Student: How does a nanobody grip a surface where charged and polar side chains, spread over helices, strands and loops, are already well served by water? The target is an HTH MarR-type domain-containing protein from Bacteroidales.

Its sequence: MKTICAMRDVFKAMGNFETAFEKMYQITLNEAMILCALKEASEKVTATNLSKQTELSPSHTSKMLRILEEKGLIVRSLGSEDRRQMYFHLTHTGKQRVNELELDKVEIPDLLKPLFK

The starting nanobody: EVQLQASGGGLVQAGGSLRLSCAASRSISSSVELGWYRQAPGKQRELVASINSRGIIYYPDSVKGRFAISRDNAENTVYLQMNSLKPEDTAVYYCNTQSPDAKDFWGQGTQVTVSS

This is the structural model for those sequences.
Amino acid sequence: MKTICAMRDVFKAMGNFETAFEKMYQITLNEAMILCALKEASEKVTATNLSKQTELSPSHTSKMLRILEEKGLIVRSLGSEDRRQMYFHLTHTGKQRVNELELDKVEIPDLLKPLFK
Amino acid sequence: EVQLQASGGGLVQAGGSLRLSCAASRSISSSVELGWYRQAPGKQRELVASINSRGIIYYPDSVKGRFAISRDNAENTVYLQMNSLKPEDTAVYYCNTQSPDAKDFWGQGTQVTVSS
């Protein structure tokens, strides 16, 4: 029971962080994780790559990609060798938004602060 | 594939206004993103305004509230209205389009000089 109670506190702290993050940036934390993964990629990136990197389900990843595309932050293209393979790229606006996220403006919950130096 | 001509630059006093135009040689309706960038001497090119195919607009904080991007699909032209100009806005301004396959097309720059 002590472990379950501590884990509940961690979930609550993460929920508070996610709410503050969304209020600050007007995108969800999961959307931001996808943008960061695209910024750091050296090659073309597929939805499968993003699902693995973010540990989101394939269906959740596809939903986030659609939302980001509707927001104008990413664009998709077909591969030349495998025409069923969709690749994703940041737009210039998307690159700018990722750079803005790195400003560390969202307060870290006290419970989680020891995880950050 | 798409040729862009930017115009409307010039010398203006601080607090003044300018309107830049960027005419495209072909329809801009297929573009994923249209944008205005600027580059001051010794600095990297930076985005100052963008508009996507769904009409979603972005401005960085440095120009928000002073600059306005718009498009005229009938004239294949994108505009940048620049108000309350400051000396730090002095730069060469470029327009850009991005195709669905992430290819960039850049116009020639137009010089904007803001005197104090």

Tutor: It has to replace that water with well-placed partners and close packing. All structures and binding outcomes here are computed predictions, not measurements. Numbering runs sequentially along each chain, without an antibody scheme. Each variant is built on the best design so far, the incumbent.

Student: Does A102G, in the nanobody's CDR3, lose affinity?

Tutor: Yes, it is predicted to. Neither the starting design nor this variant has a reliable pose, so contacts cannot say why. A102 stays.

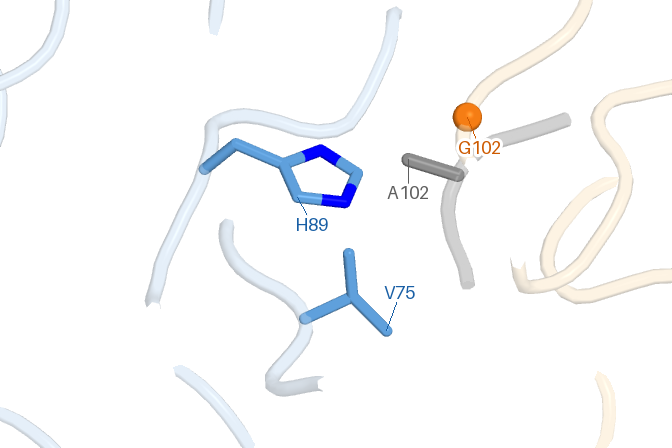
A102G near target V75 and H89, with the old side chain gray, the new one orange and target residues blue, as in all close-ups. Each close-up shows one of several predicted models, with close polar atoms joined by dashes; the discussion ignores those that don't recur across predictions.

Student: Is S31T/Q98Y worse at binding than the incumbent?

Tutor: No, it is predicted to be better, and becomes the incumbent. A defined pose appears, with Y98 in CDR3 hydrogen-bonding to the target's L90 backbone and packing against T91 and H92. T31 in CDR1 makes no lasting contact. Tyrosine, offering both a ring and a hydroxyl, is the likelier contributor, though the replacements come together.

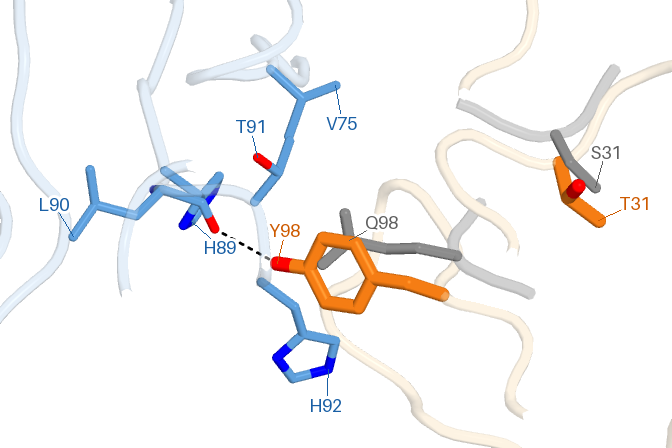
S31T/Q98Y with target H89, L90, T91 and H92.

Student: Before I order V32T/Y98F, does it hurt binding?

Tutor: Yes, predicted binding suffers badly, and the pose becomes uncertain. Phenylalanine lacks the hydroxyl for the bond to target L90, while threonine puts a polar group where V32 in CDR1 packs against target V75. Either could be responsible.

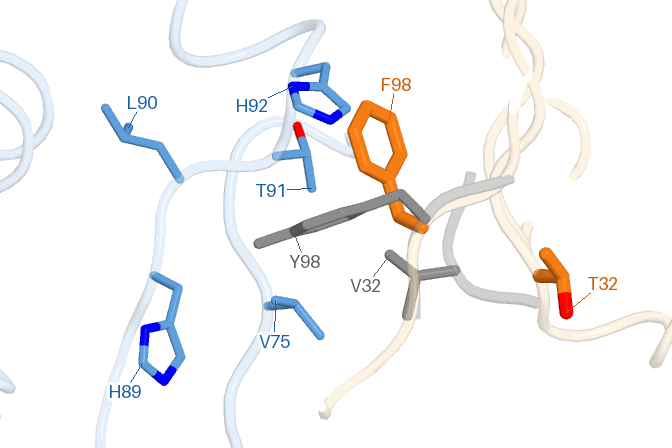
V32T/Y98F overlaid on the earlier pose, with target V75, L90, T91 and H92.

Student: Where does V32A/I56A/S99T/P100V land relative to the incumbent?

Tutor: Far above it in the predictions, so all four are carried forward. A32 now only grazes target V75, and A56 in CDR2 still packs against K71, as isoleucine did. In CDR3, T99 gains a light touch on target H89, while V100 brushes V75, R76, S77 and H89, where proline only skimmed S77.

Unchanged nanobody residues gain too: E33 hydrogen-bonds to T91, N52 packs against G72, and Y98 against H89. Smaller side chains and a loop freed from proline may let the nanobody settle more snugly, but no single replacement can take the credit.

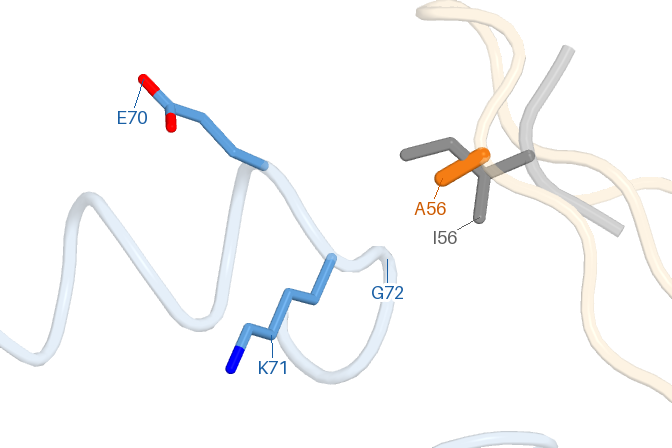
I56A with target E70, K71 and G72.

Student: Does binding survive V100I intact?

Tutor: No, it is predicted to weaken, so valine stays. I100 gains a hydrogen bond from its backbone to target H89, but valine's light contacts with V75, R76 and S77 disappear. Perhaps the extra carbon shifts the loop, though the contacts do not settle this.

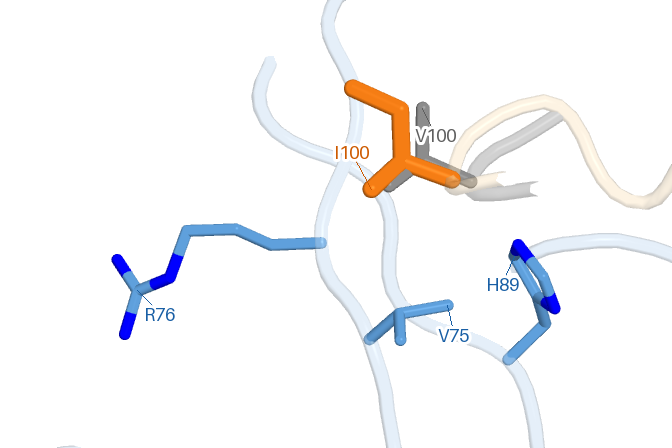
V100I with target V75, R76 and H89.

Student: Does E33W lose affinity?

Tutor: Yes, the predicted loss is large, with no dependable pose. E33 in CDR1 hydrogen-bonds to the side chains of target T91 and T93 and the backbones of H92 and T93, and packs against T91 and H92. A bulky indole presumably cannot replace a carboxylate that accepts several hydrogen bonds at once.

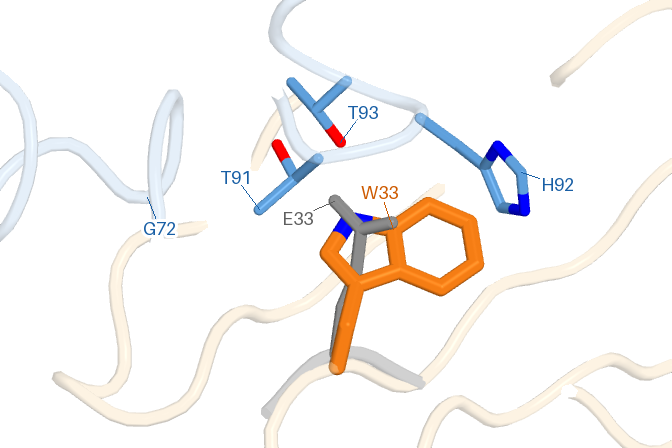
E33W overlaid on the earlier pose, with target T91, H92 and T93.

Student: Is A32Q/E33D/A56S/Y98L worse than the incumbent?

Tutor: Yes, far worse by prediction, and no clear pose emerges. Leucine cannot make Y98's hydrogen bonds to target H89 and L90, and aspartate shortens the reach toward T91 and T93. The alanines beside target V75 and K71 also turn polar. These effects cannot be separated here.

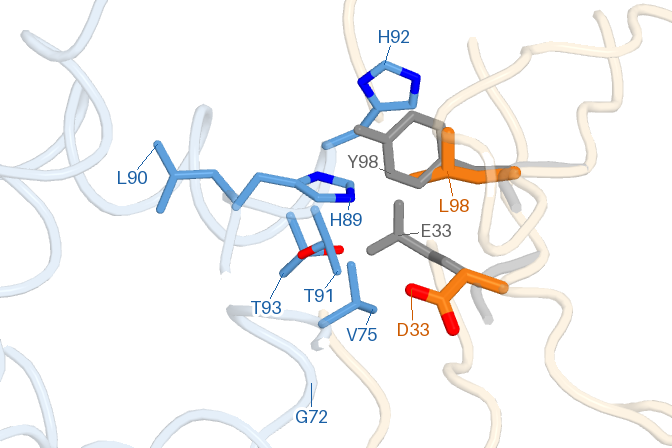
E33D/Y98L overlaid on the earlier pose, with target H89, L90, T91, H92 and T93.

Student: Would E33F/A56L/Y58E/D101V hurt binding?

Tutor: Yes, severely in the model, which cannot place it with confidence. Besides E33's carboxylate, it removes Y58 in CDR2, which lies against target T93, Q96 and R97 and hydrogen-bonds to E100. A glutamate there might repel E100. The variant also adds bulk beside target K71 and removes the charge of D101, which skims K44 and S77. The blame could be shared.

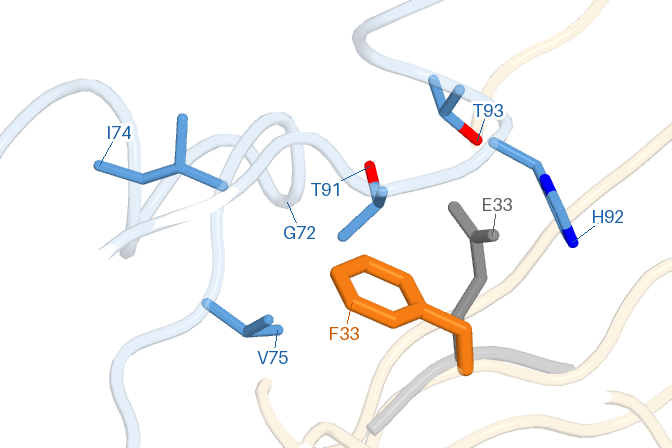
E33F overlaid on the earlier pose, with target G72, T91, H92 and T93.

Student: Where does E33D alone land?

Tutor: Far below the incumbent in predicted binding, without a trustworthy pose. Aspartate keeps the charge but is one methylene shorter. I infer that charge is not enough: the carboxylate must reach the hydroxyls and backbone of target T91 to T93.

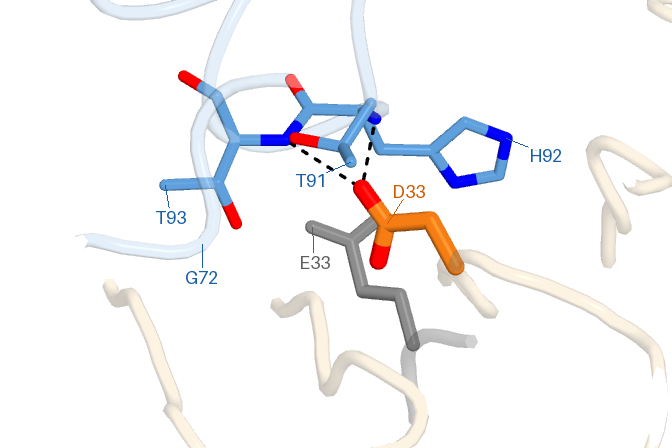
E33D with target T91, H92 and T93.

Student: Does binding survive Y98H intact?

Tutor: No, it is expected to weaken sharply, and the pose is no longer secure. Histidine is aromatic and can hydrogen-bond, but it is shorter. It probably cannot pack against target H89, T91 and H92 while also bonding to H89 and the L90 backbone, as tyrosine does.

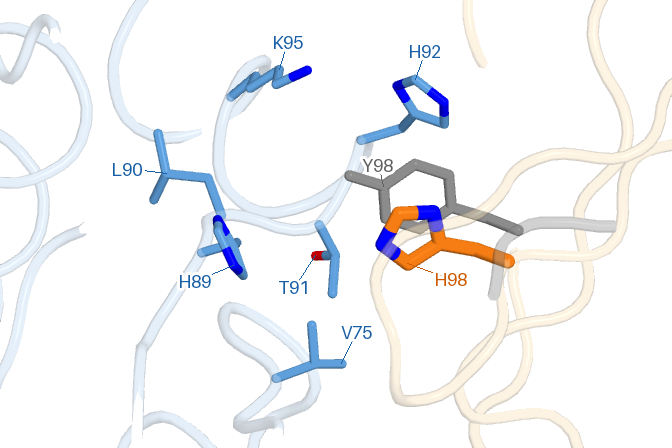
Y98H with target H89, L90, T91 and H92.

Student: Does N52S lose affinity?

Tutor: No, it gains predicted affinity and becomes the incumbent. N52 in CDR2 packs against target G72, whereas serine only just reaches it. Less contact does not itself explain a gain, though a smaller side chain may sit more easily against that loop's backbone.

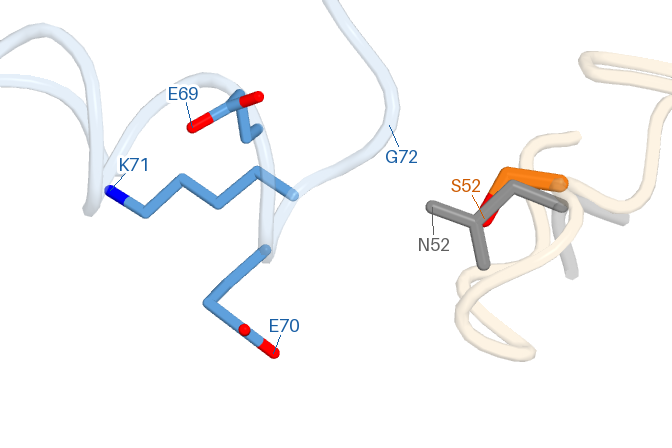
N52S with target E70, K71 and G72.

Student: Is E33D/Y58R/Y98G/V100I worse than the incumbent?

Tutor: Yes, its computed binding is much worse, with no settled pose. E33D and V100I each do harm alone in earlier variants. Glycine also strips away Y98's ring and hydroxyl. Arginine at 58 might pair with target E100 but would also sit near R97, and its own effect is hidden.

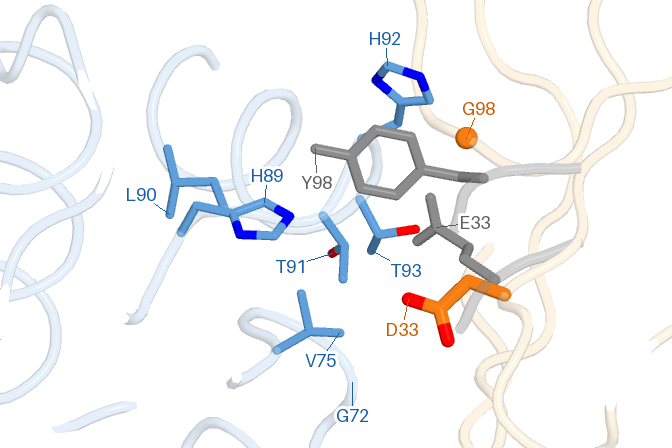
E33D/Y98G overlaid on the earlier pose, with target H89, L90, T91, H92 and T93.

Student: Before I order S29P/D101E, does it hurt binding?

Tutor: Yes, greatly, according to the prediction, and the pose is left in doubt. S29 in CDR1 has no stable target contact, and D101 only brushes K44 and S77, so contacts explain little. Proline might distort CDR1, or the longer acid might unsettle CDR3.

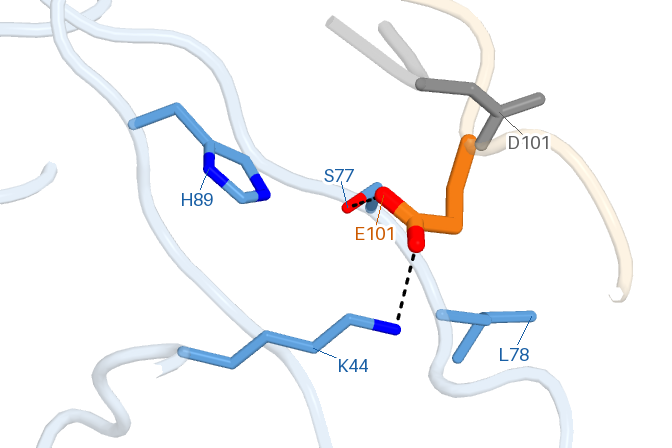
D101E with target K44, S77 and H89.

Student: Where does E33Q/R54M/Y58W/T99P land?

Tutor: Far below the incumbent in the predictions, with no convincing pose. R54 in CDR2 forms salt bridges with target E69 and E70, which methionine cannot do. Glutamine keeps E33's length without its charge, tryptophan drops Y58's hydroxyl, and proline constrains the backbone where T99 grazes target H89. Any of these could contribute.

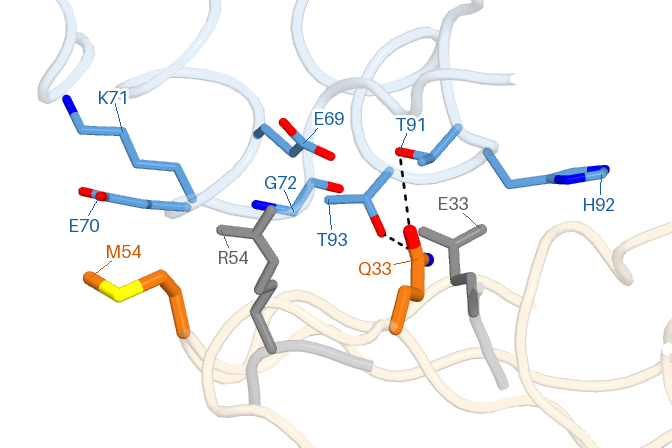
E33Q/R54M with target E69, E70, T91, H92 and T93.

Student: Does binding survive T31V/K103R intact?

Tutor: Yes, predicted binding is about the same, and the incumbent stays. Neither position, in CDR1 or CDR3, holds on to the target before or after, which probably explains the tolerance.

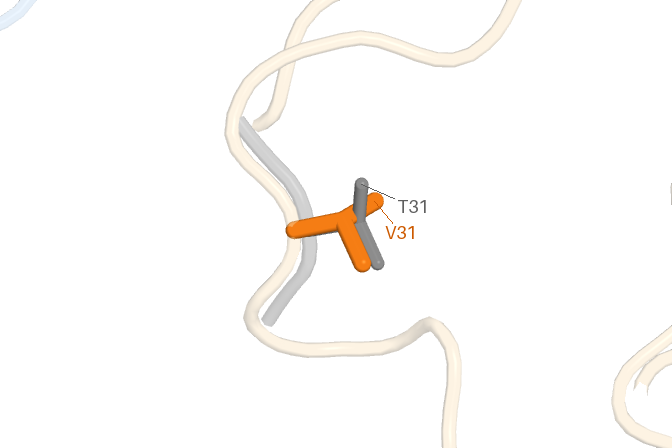
T31V, with no target residue close enough to draw.

Student: Does E33K/Y58I/T99I/A102L lose affinity?

Tutor: Yes, the predicted loss is large, and no reliable pose remains. Lysine puts a hydrogen-bond donor where E33 accepts bonds from target T91 to T93. Isoleucine cannot keep Y58's bond to target E100, and larger side chains at 99 and 102 might crowd H89, which A102 already packs against. None is isolated.

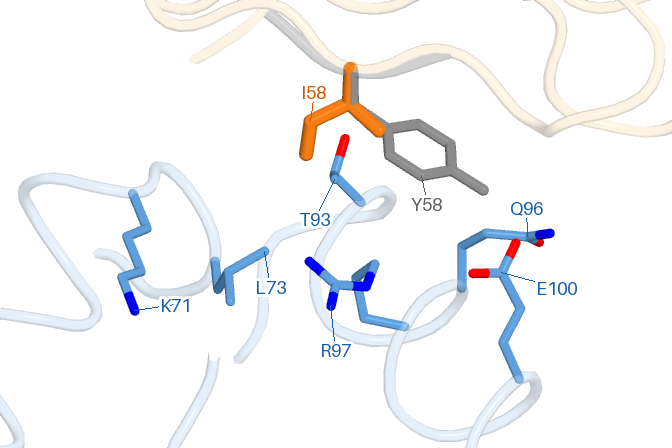
Y58I overlaid on the earlier pose, with target T93, Q96, R97 and E100.

Student: Which design is best overall?

Tutor: The one carrying S31T/V32A/N52S/I56A/Q98Y/S99T/P100V. It is predicted to bind far better than the start, with moderate confidence in its interface.

Its sequence: EVQLQASGGGLVQAGGSLRLSCAASRSISSTAELGWYRQAPGKQRELVASISSRGAIYYPDSVKGRFAISRDNAENTVYLQMNSLKPEDTAVYYCNTYTVDAKDFWGQGTQVTVSS

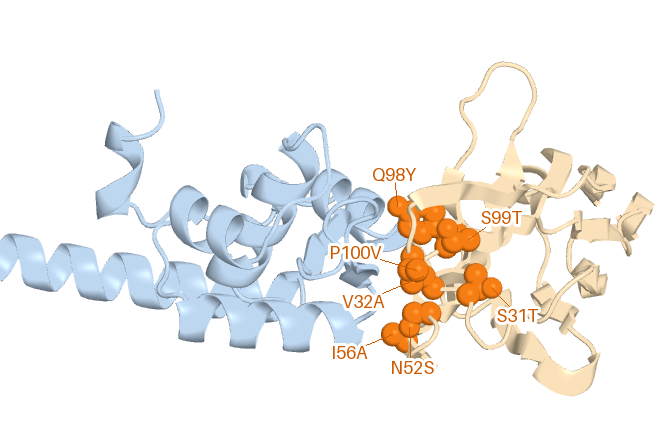
The final complex, with the target pale blue, the nanobody pale orange and side chains that differ from the start as orange spheres.

Student: What does this target want from a binder?

Tutor: The predictions favor precise hydrogen bonding to the target's H89 to T93 stretch, supplied by glutamate at nanobody position 33 and tyrosine at 98. Even similar side chains, aspartate at 33 or histidine at 98, fare much worse.

Around that core, the model places R54 against the target's acidic E69 and E70, and Y58 along the helix from T93 to E100, although neither is replaced alone. Nanobody S50 and D104 hydrogen-bond to target T93 and H92, while Y37, L47 and A102 pack against H92, Q96 and H89, respectively.

At the edges, the predictions favor modest size: serine at 52, valine over isoleucine at 100, and, with less certainty, alanines at 32 and 56. They argue against shortening or swapping the side chains at 33 and 98, and against assuming that more contact always means a better fit.